Tuning a nanobody against a Flavobacteriaceae deaminase-domain protein

The target is a CMP/dCMP-type deaminase domain-containing protein from Flavobacteriaceae, and the binder is a nanobody of 119 residues. All structures and binding outcomes here are computed, not measured.

Target sequence: MQDFTQYMEICEALAESALSKGNSMVGSLILLDGKIVAKAEETATSKKDISCHAEMEVIRKARKIIGKNMSGAILISNKEPCVMCSYSIRFHRIDTVIYKAKSKHLGGCSGHFNLLTSNQVPKEWGPPVTCIQIKK

Starting nanobody: EVQLVESGGGVVQPGGSLRLSCAASGFTFIFFHMSWVRQAPGKGPEWVSRISAIGSYTYYADSVKGRFTISRDNSKNTLYLQMNSLRPEDTALYYCARWSASKKELDSSSQGTLVTVSS

The two are predicted to dock like this:
Amino acid sequence: MQDFTQYMEICEALAESALSKGNSMVGSLILLDGKIVAKAEETATSKKDISCHAEMEVIRKARKIIGKNMSGAILISNKEPCVMCSYSIRFHRIDTVIYKAKSKHLGGCSGHFNLLTSNQVPKEWGPPVTCIQIKK
Amino acid sequence: EVQLVESGGGVVQPGGSLRLSCAASGFTFIFFHMSWVRQAPGKGPEWVSRISAIGSYTYYADSVKGRFTISRDNSKNTLYLQMNSLRPEDTALYYCARWSASKKELDSSSQGTLVTVSS
């Protein structure tokens, strides 16, 4: 997955920015047709809002540009989305999630609560998300 | 510039098989869903199949489901359509097209290759 390395570097830079502000070291972006439509860093501590994960923030930004139906979009994050973010990703029909570091407990791709890859979600949410882990 | 070049068309008897190829250049192939479209003589375009950018999901028109298989090789920037159990009504000009997720429509297409299914 050499073609996605440059985008992961952007996510890592966003993650470092989040850490410098006292937030968790997570950065995310969304691609549509090969173009970045949104970027975000984690802001949960800064905003005193546990729901402000990088993935949630980037989806909020992308929704303003491309709307609720994000079919065809690729979400890239330096860390595996948690269950909360996985719900939002799946609900918005994002086709692919690319991540670097696994989540230890509640990862949506590889964890026990695998909401991104499960077939047990409502049919209107579409098929399972393609999860790809990039290792350095 | 976006370029899509197809090959593999020809004449085949009913029940036969053909494999179409579509070589892509001028854009980053793995970022785009790709489609096959056909146009029978005297008819409008008919969508045949679509494959997601990574290749995890495939979609088919009811008229070809179970007989045609779309696939892609992202390392070769190539899209494929395997057509089995061909019928005379499959006779058409077949072309590949790039799907734009932002526009939710096809935005580039090849010129097409003729597939003729006849005795």

Numbering runs sequentially along each chain, not by an antibody scheme. In the starting model, the nanobody's first binding loop lays Ile30 against target Asp3 and Phe4, and Phe31 against target Phe4, Tyr7 and Gly34, while its His33 hydrogen-bonds to target Asp95. The second loop rests Ile54 on target Thr96 and Ile132, with its Ser56 and Tyr57 along the target stretch from Pro127 to Thr130. The third loop gathers Ser100, Ala101 and Ser102 around target Asp33 through hydrogen bonds. Each round applies its swaps to the best design so far, initially this one.

1. With A101Y/K104I, the modelled complex seems far more loosely bound. Binder Ala101 originally sits against target Leu32 and Gly72, its backbone bonded to target Asp33, while binder Lys104 leans on target Asn69. The variant has no reliable placement. A tyrosine ring may be too large for the alanine's space, but either swap could be responsible, and both are dropped.

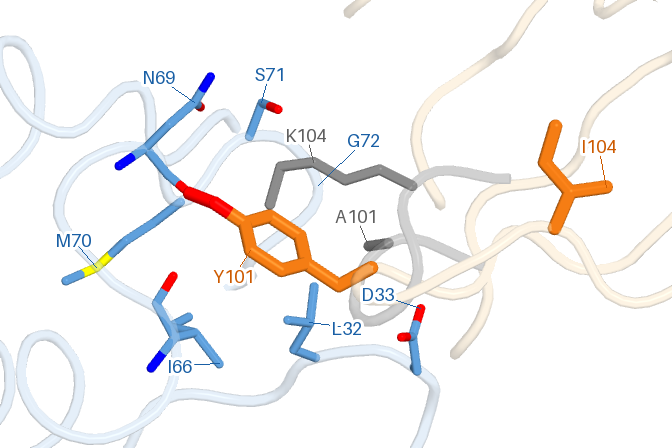
A101Y/K104I near target Leu32, Asp33, Asn69 and Gly72, with old side chains gray, new ones orange and target residues blue. Here and below, any dashes link polar atoms that lie close in one sampled model; only those that persist from model to model count as bonds in the text.

2. For Y57H/Y59F, the predicted binding verdict is neutral. Histidine at binder position 57 still lies against target Pro127 and Pro128 and bonds to the Pro128 backbone, but loses the tyrosine's bond to the backbone of target Val129. Binder Tyr59 only grazes target Pro127, and phenylalanine finds no lasting contact. The lost contacts appear to matter little, and the starting design stays.

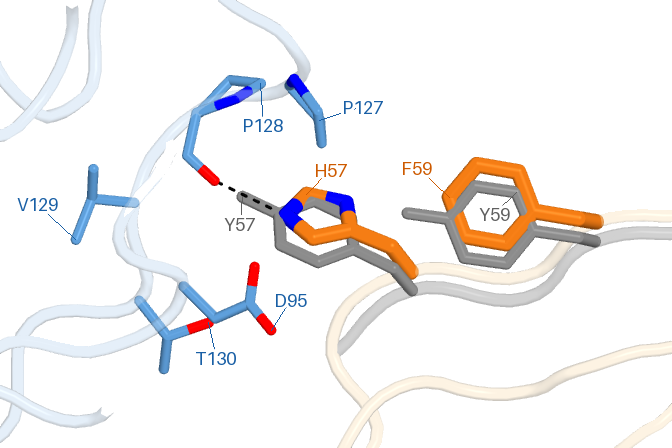
Y57H/Y59F beside target Pro127, Pro128 and Val129.

3. The Y57M/K104H variant is predicted to be a worse binder than the best design so far. It replaces the ring lying on target Pro127 and Pro128 with a flexible chain, and shortens the residue that reaches target Asn69. No dependable arrangement emerges to show which change hurts, and neither is kept.

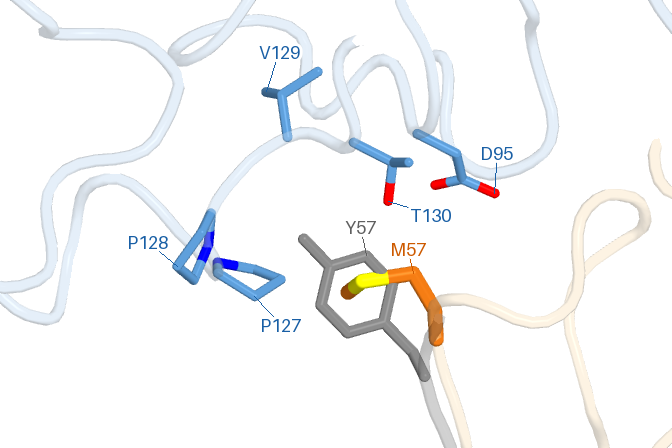
Y57M beside target Pro127, Pro128 and Val129.

4. With Y57V, the modelled complex seems about as tightly bound. Valine keeps contact with target Pro127 but gives up target Pro128 and the hydrogen bonds to the target backbone. This lone swap suggests that binder position 57 needs neither a ring nor a hydroxyl. It brings no gain, so Tyr57 remains.

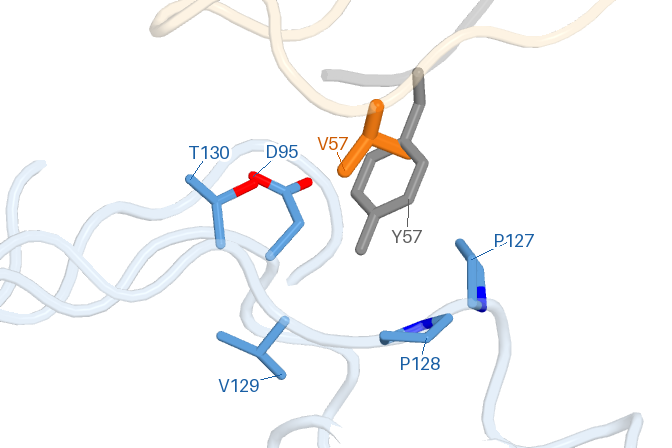
Y57V with the target stretch from Pro127 to Thr130.

5. For I54H/A101H, the computed binding verdict is unfavorable. Binder Ile54 normally offers a nonpolar surface to target Thr96 and Ile132, and binder Ala101 fits against target Leu32 and Gly72. Histidine may be too polar for the first site or too bulky for the second, but the variant's position is too uncertain to tell. Both swaps are discarded.

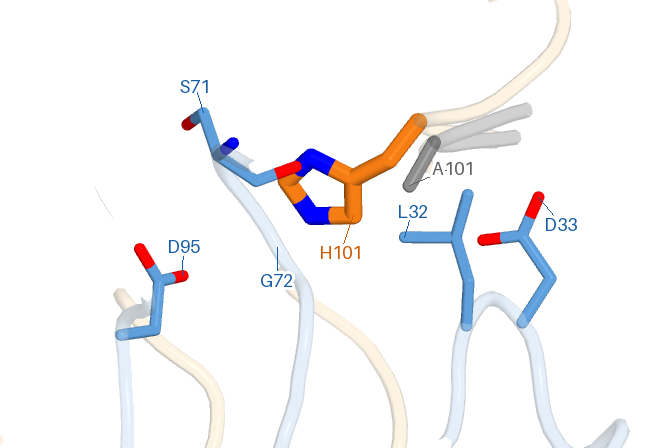
A101H near target Leu32, Asp33 and Gly72.

6. The W99H variant is expected to bind the target less well than the best design so far. Binder Trp99 only brushes target Asp33 and Ser71, and the histidine version cannot be placed with confidence. Such light contacts do not explain the loss. Perhaps the large ring supports the shape of the third loop. The tryptophan stays.

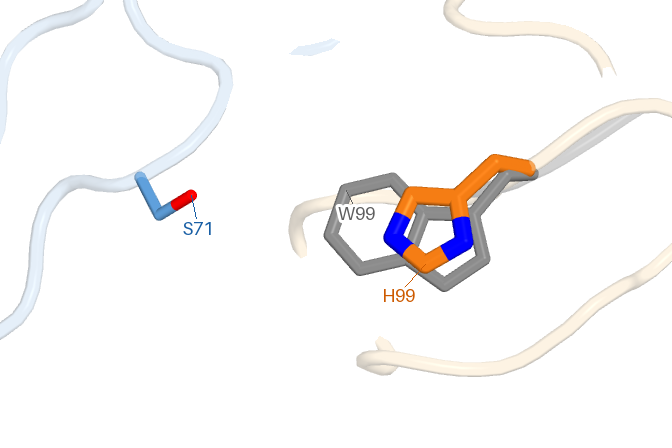
W99H beside target Ser71.

7. With F32V/Y57F, the complex is predicted to be far more loosely bound. Binder Phe32 lies against target Asp33 beforehand, and binder Tyr57 bonds to the target backbone; afterward, no trustworthy fit appears. Since position 57 accepts valine without those bonds, shrinking Phe32 is the likelier cause, though it is not tested alone. The pair is dropped.

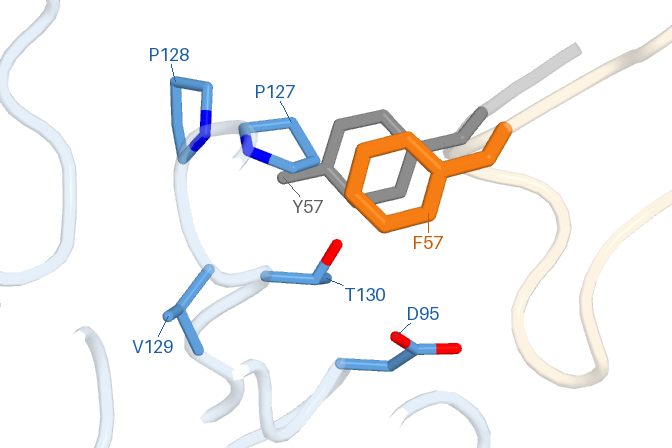
Y57F near target Pro127, Pro128 and Val129.

8. For I30Y, the predicted binding verdict is favorable. Where isoleucine touches target Asp3 and Phe4, tyrosine lies against target Gln2 and Phe4 and hydrogen-bonds to the Asp3 backbone. Elsewhere, binder Asn74 gains a bond to target Gln2, and binder Trp99 settles against target Ser71. A ring with a polar tip seems to suit this mix of aromatic surface and accessible backbone. Tyr30 is carried forward.

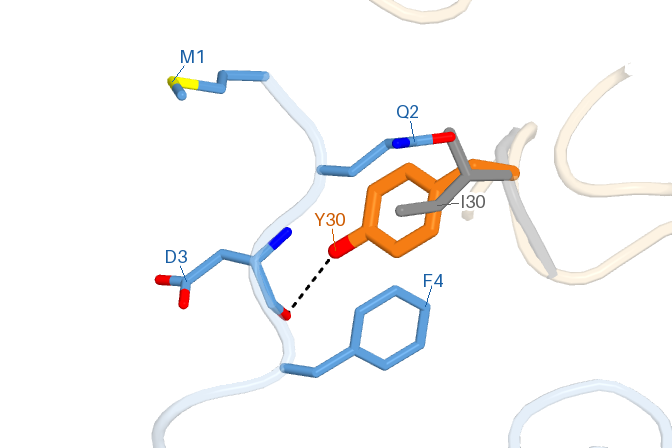
I30Y with target Met1, Gln2, Asp3 and Phe4.

9. The H33R/S102L variant is computed to bind about as well as the best design so far. Binder Arg33 makes a salt bridge with target Asp95 and a hydrogen bond to target Ser71, replacing histidine's bond to Asp95 and contact with target Gly72. Binder Leu102 trades serine's side-chain bond to target Asp33 for packing, and binder Tyr57 loses its bond to target Pro128. Gains and losses may cancel, and neither swap is adopted.

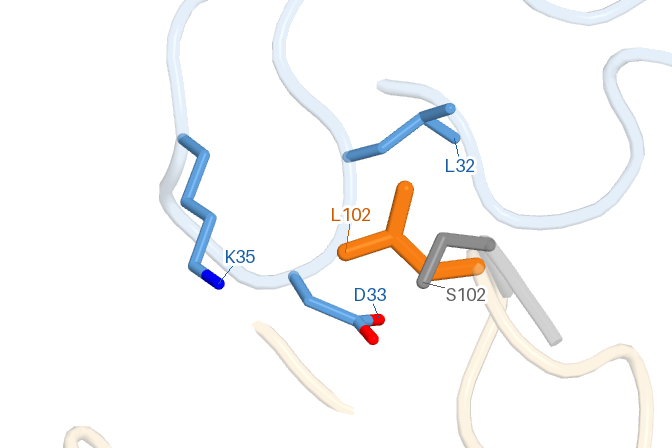
S102L beside target Leu32, Asp33 and Lys35.

10. With S52N/S102A, the modelled complex seems more tightly bound. Binder Asn52 just reaches target Thr130, whereas serine has no stable contact. Binder Ala102 keeps the contact with target Leu32 and the backbone bond to target Asp33, but lacks serine's side-chain bond. Binder Tyr57 also slips off target Val129. These contacts do not account for the gain, and both swaps go forward together.

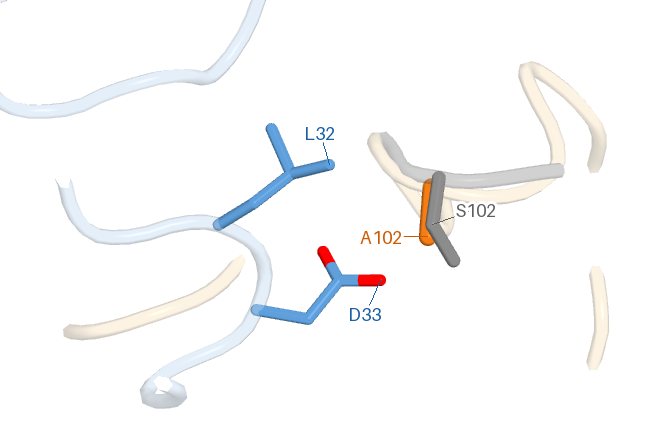
S102A beside target Leu32 and Asp33.

11. For Y59F/A101E, the predicted binding verdict is strongly unfavorable. Binder Tyr59 by now rests on target Pro127, and binder Ala101 still adjoins target Leu32, Asp33 and Gly72. The variant yields no convincing arrangement. Y59F is tolerated in round 2, so suspicion falls on glutamate, which would bring bulk and negative charge close to the target's acidic Asp33. Neither swap survives.

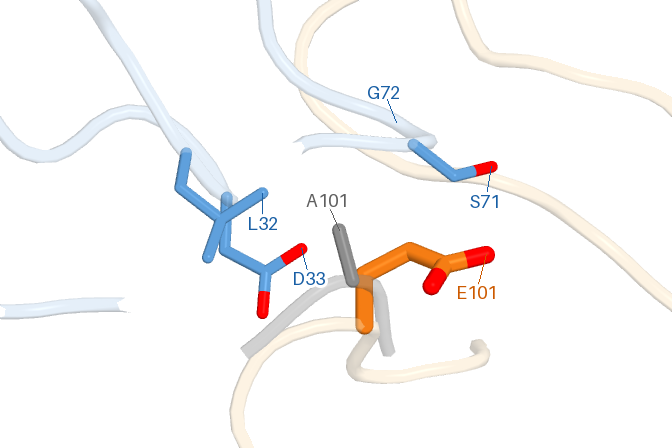
A101E among target Leu32, Asp33, Ser71 and Gly72.

12. The I54F/S56N variant is predicted to be about as good a binder as the best design so far. Binder Phe54 retains isoleucine's contacts with target Thr96, Thr130 and Ile132 and adds target Phe4, while binder Phe31 gains target Ile74. However, binder Asn56 keeps only the hydrogen bond to target Thr130, without serine's packing. Binder His33 also leaves target Gly72, and binder Asn74 loses its bond to target Gln2. The trade looks even, and the pair is set aside.

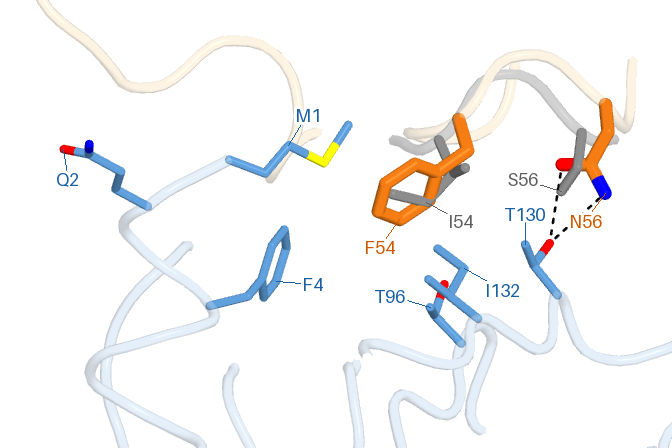
I54F/S56N with target Phe4, Thr96, Thr130 and Ile132.

13. With I54F/A101S, the computed complex seems more tightly bound. Binder Phe54 covers isoleucine's patch and extends to target Gln2 and Phe4, and binder Phe31 again reaches target Ile74. Binder Ser101 preserves alanine's contacts. The wider packing may outweigh the loss of binder Ser56's packing on target Thr130 and binder Asn74's bond to target Gln2. Neither swap is tested alone, and both are carried forward.

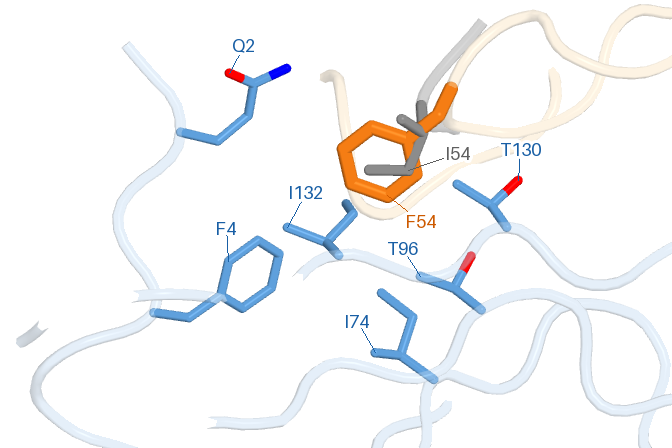
I54F with target Gln2, Phe4, Thr96, Thr130 and Ile132.

14. For F31L, the computed binding verdict is strongly unfavorable. Binder Phe31 nestles among target Phe4, Tyr7, Leu31, Gly34 and Ile74, of which leucine reaches only Phe4 and Gly34. Binder Phe54 also loses target Thr130, although binder Tyr57 gains a bond to the backbone of target Pro128. Being nonpolar appears insufficient for this pocket without the reach of a flat ring, so Phe31 stays.

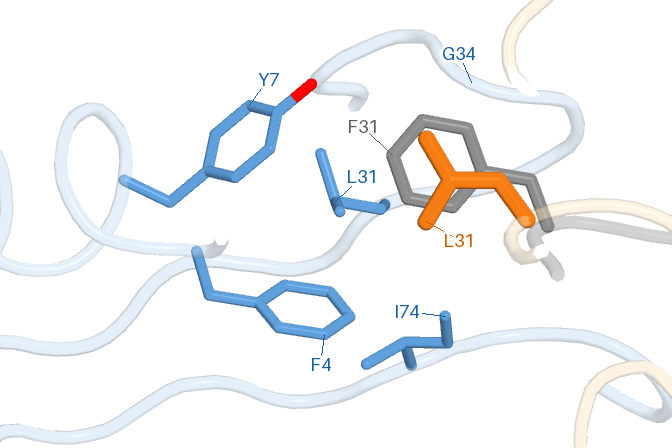
F31L among target Phe4, Tyr7, Leu31, Gly34 and Ile74.

15. The F31W/Y57F variant is expected to be a worse binder than the best design so far. Binder Trp31 touches target Tyr7 and Gly34 but loses target Phe4, Leu31 and Ile74. Binder position 57 meets target Pro127 with either ring. This points toward tryptophan being too large to seat properly, without proving it. Both swaps are dropped.

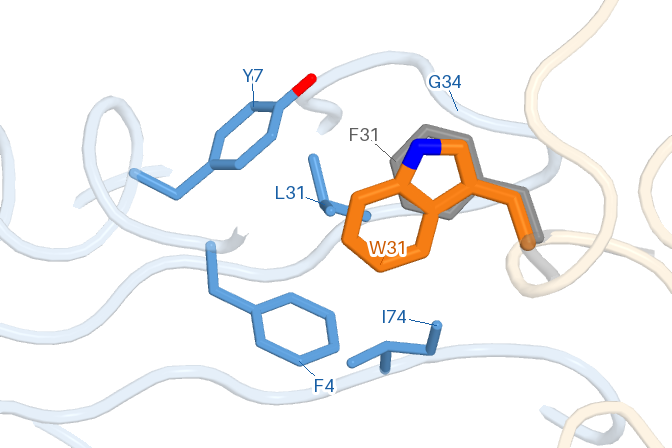
F31W among target Phe4, Tyr7, Leu31, Gly34 and Ile74.

16. With Y30F/F31Y, the modelled complex seems more loosely bound. Binder Phe30 keeps target Phe4 but loses target Gln2 and the bond to the Asp3 backbone. Binder Tyr31 retains only target Phe4 and Gly34, and binder Phe54 also leaves target Gln2. Removing a useful hydroxyl and pushing another toward a nonpolar pocket could each be costly. Neither swap is kept.

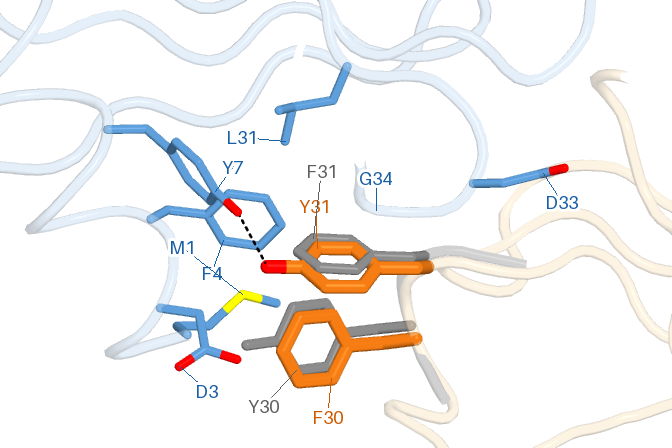
Y30F/F31Y with target Asp3, Phe4, Tyr7 and Gly34.

The best design overall comes from round 13 and carries I30Y/S52N/I54F/A101S/S102A. It is predicted to bind far better than the starting design, with moderate confidence in the modelled interface.

Final nanobody: EVQLVESGGGVVQPGGSLRLSCAASGFTFYFFHMSWVRQAPGKGPEWVSRINAFGSYTYYADSVKGRFTISRDNSKNTLYLQMNSLRPEDTALYYCARWSSAKKELDSSSQGTLVTVSS

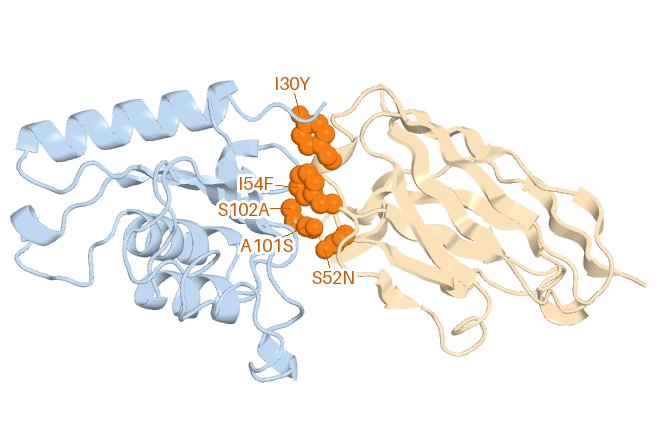
The whole final complex, with the target pale blue, the binder pale orange and side chains that differ from the start as orange spheres.

For this target, the predictions favor aromatic side chains grouped around its Phe4. Binder position 31 is the clearest case: phenylalanine fits the pocket lined by target Tyr7, Leu31 and Ile74, leucine fares far worse, and variants carrying tryptophan or tyrosine also fall back. Binder position 30 favors tyrosine, which both packs and bonds to the target backbone. Phenylalanine at binder position 54 spans target Phe4, Thr96 and Ile132, though its gain appears only alongside A101S.

Around target Asp33, the favored design keeps binder Ser100 and the backbone bonds from positions 101 and 102. Position 101 appears to need a small residue, since every variant with a ring or glutamate there fares worse, always alongside another swap. Position 102 can do without its hydroxyl. Binder Trp99 is best retained, as probably is Phe32. Binder position 33 can meet target Asp95 with histidine or arginine, and position 57 accepts histidine or valine against target Pro127, with no predicted gain from those changes.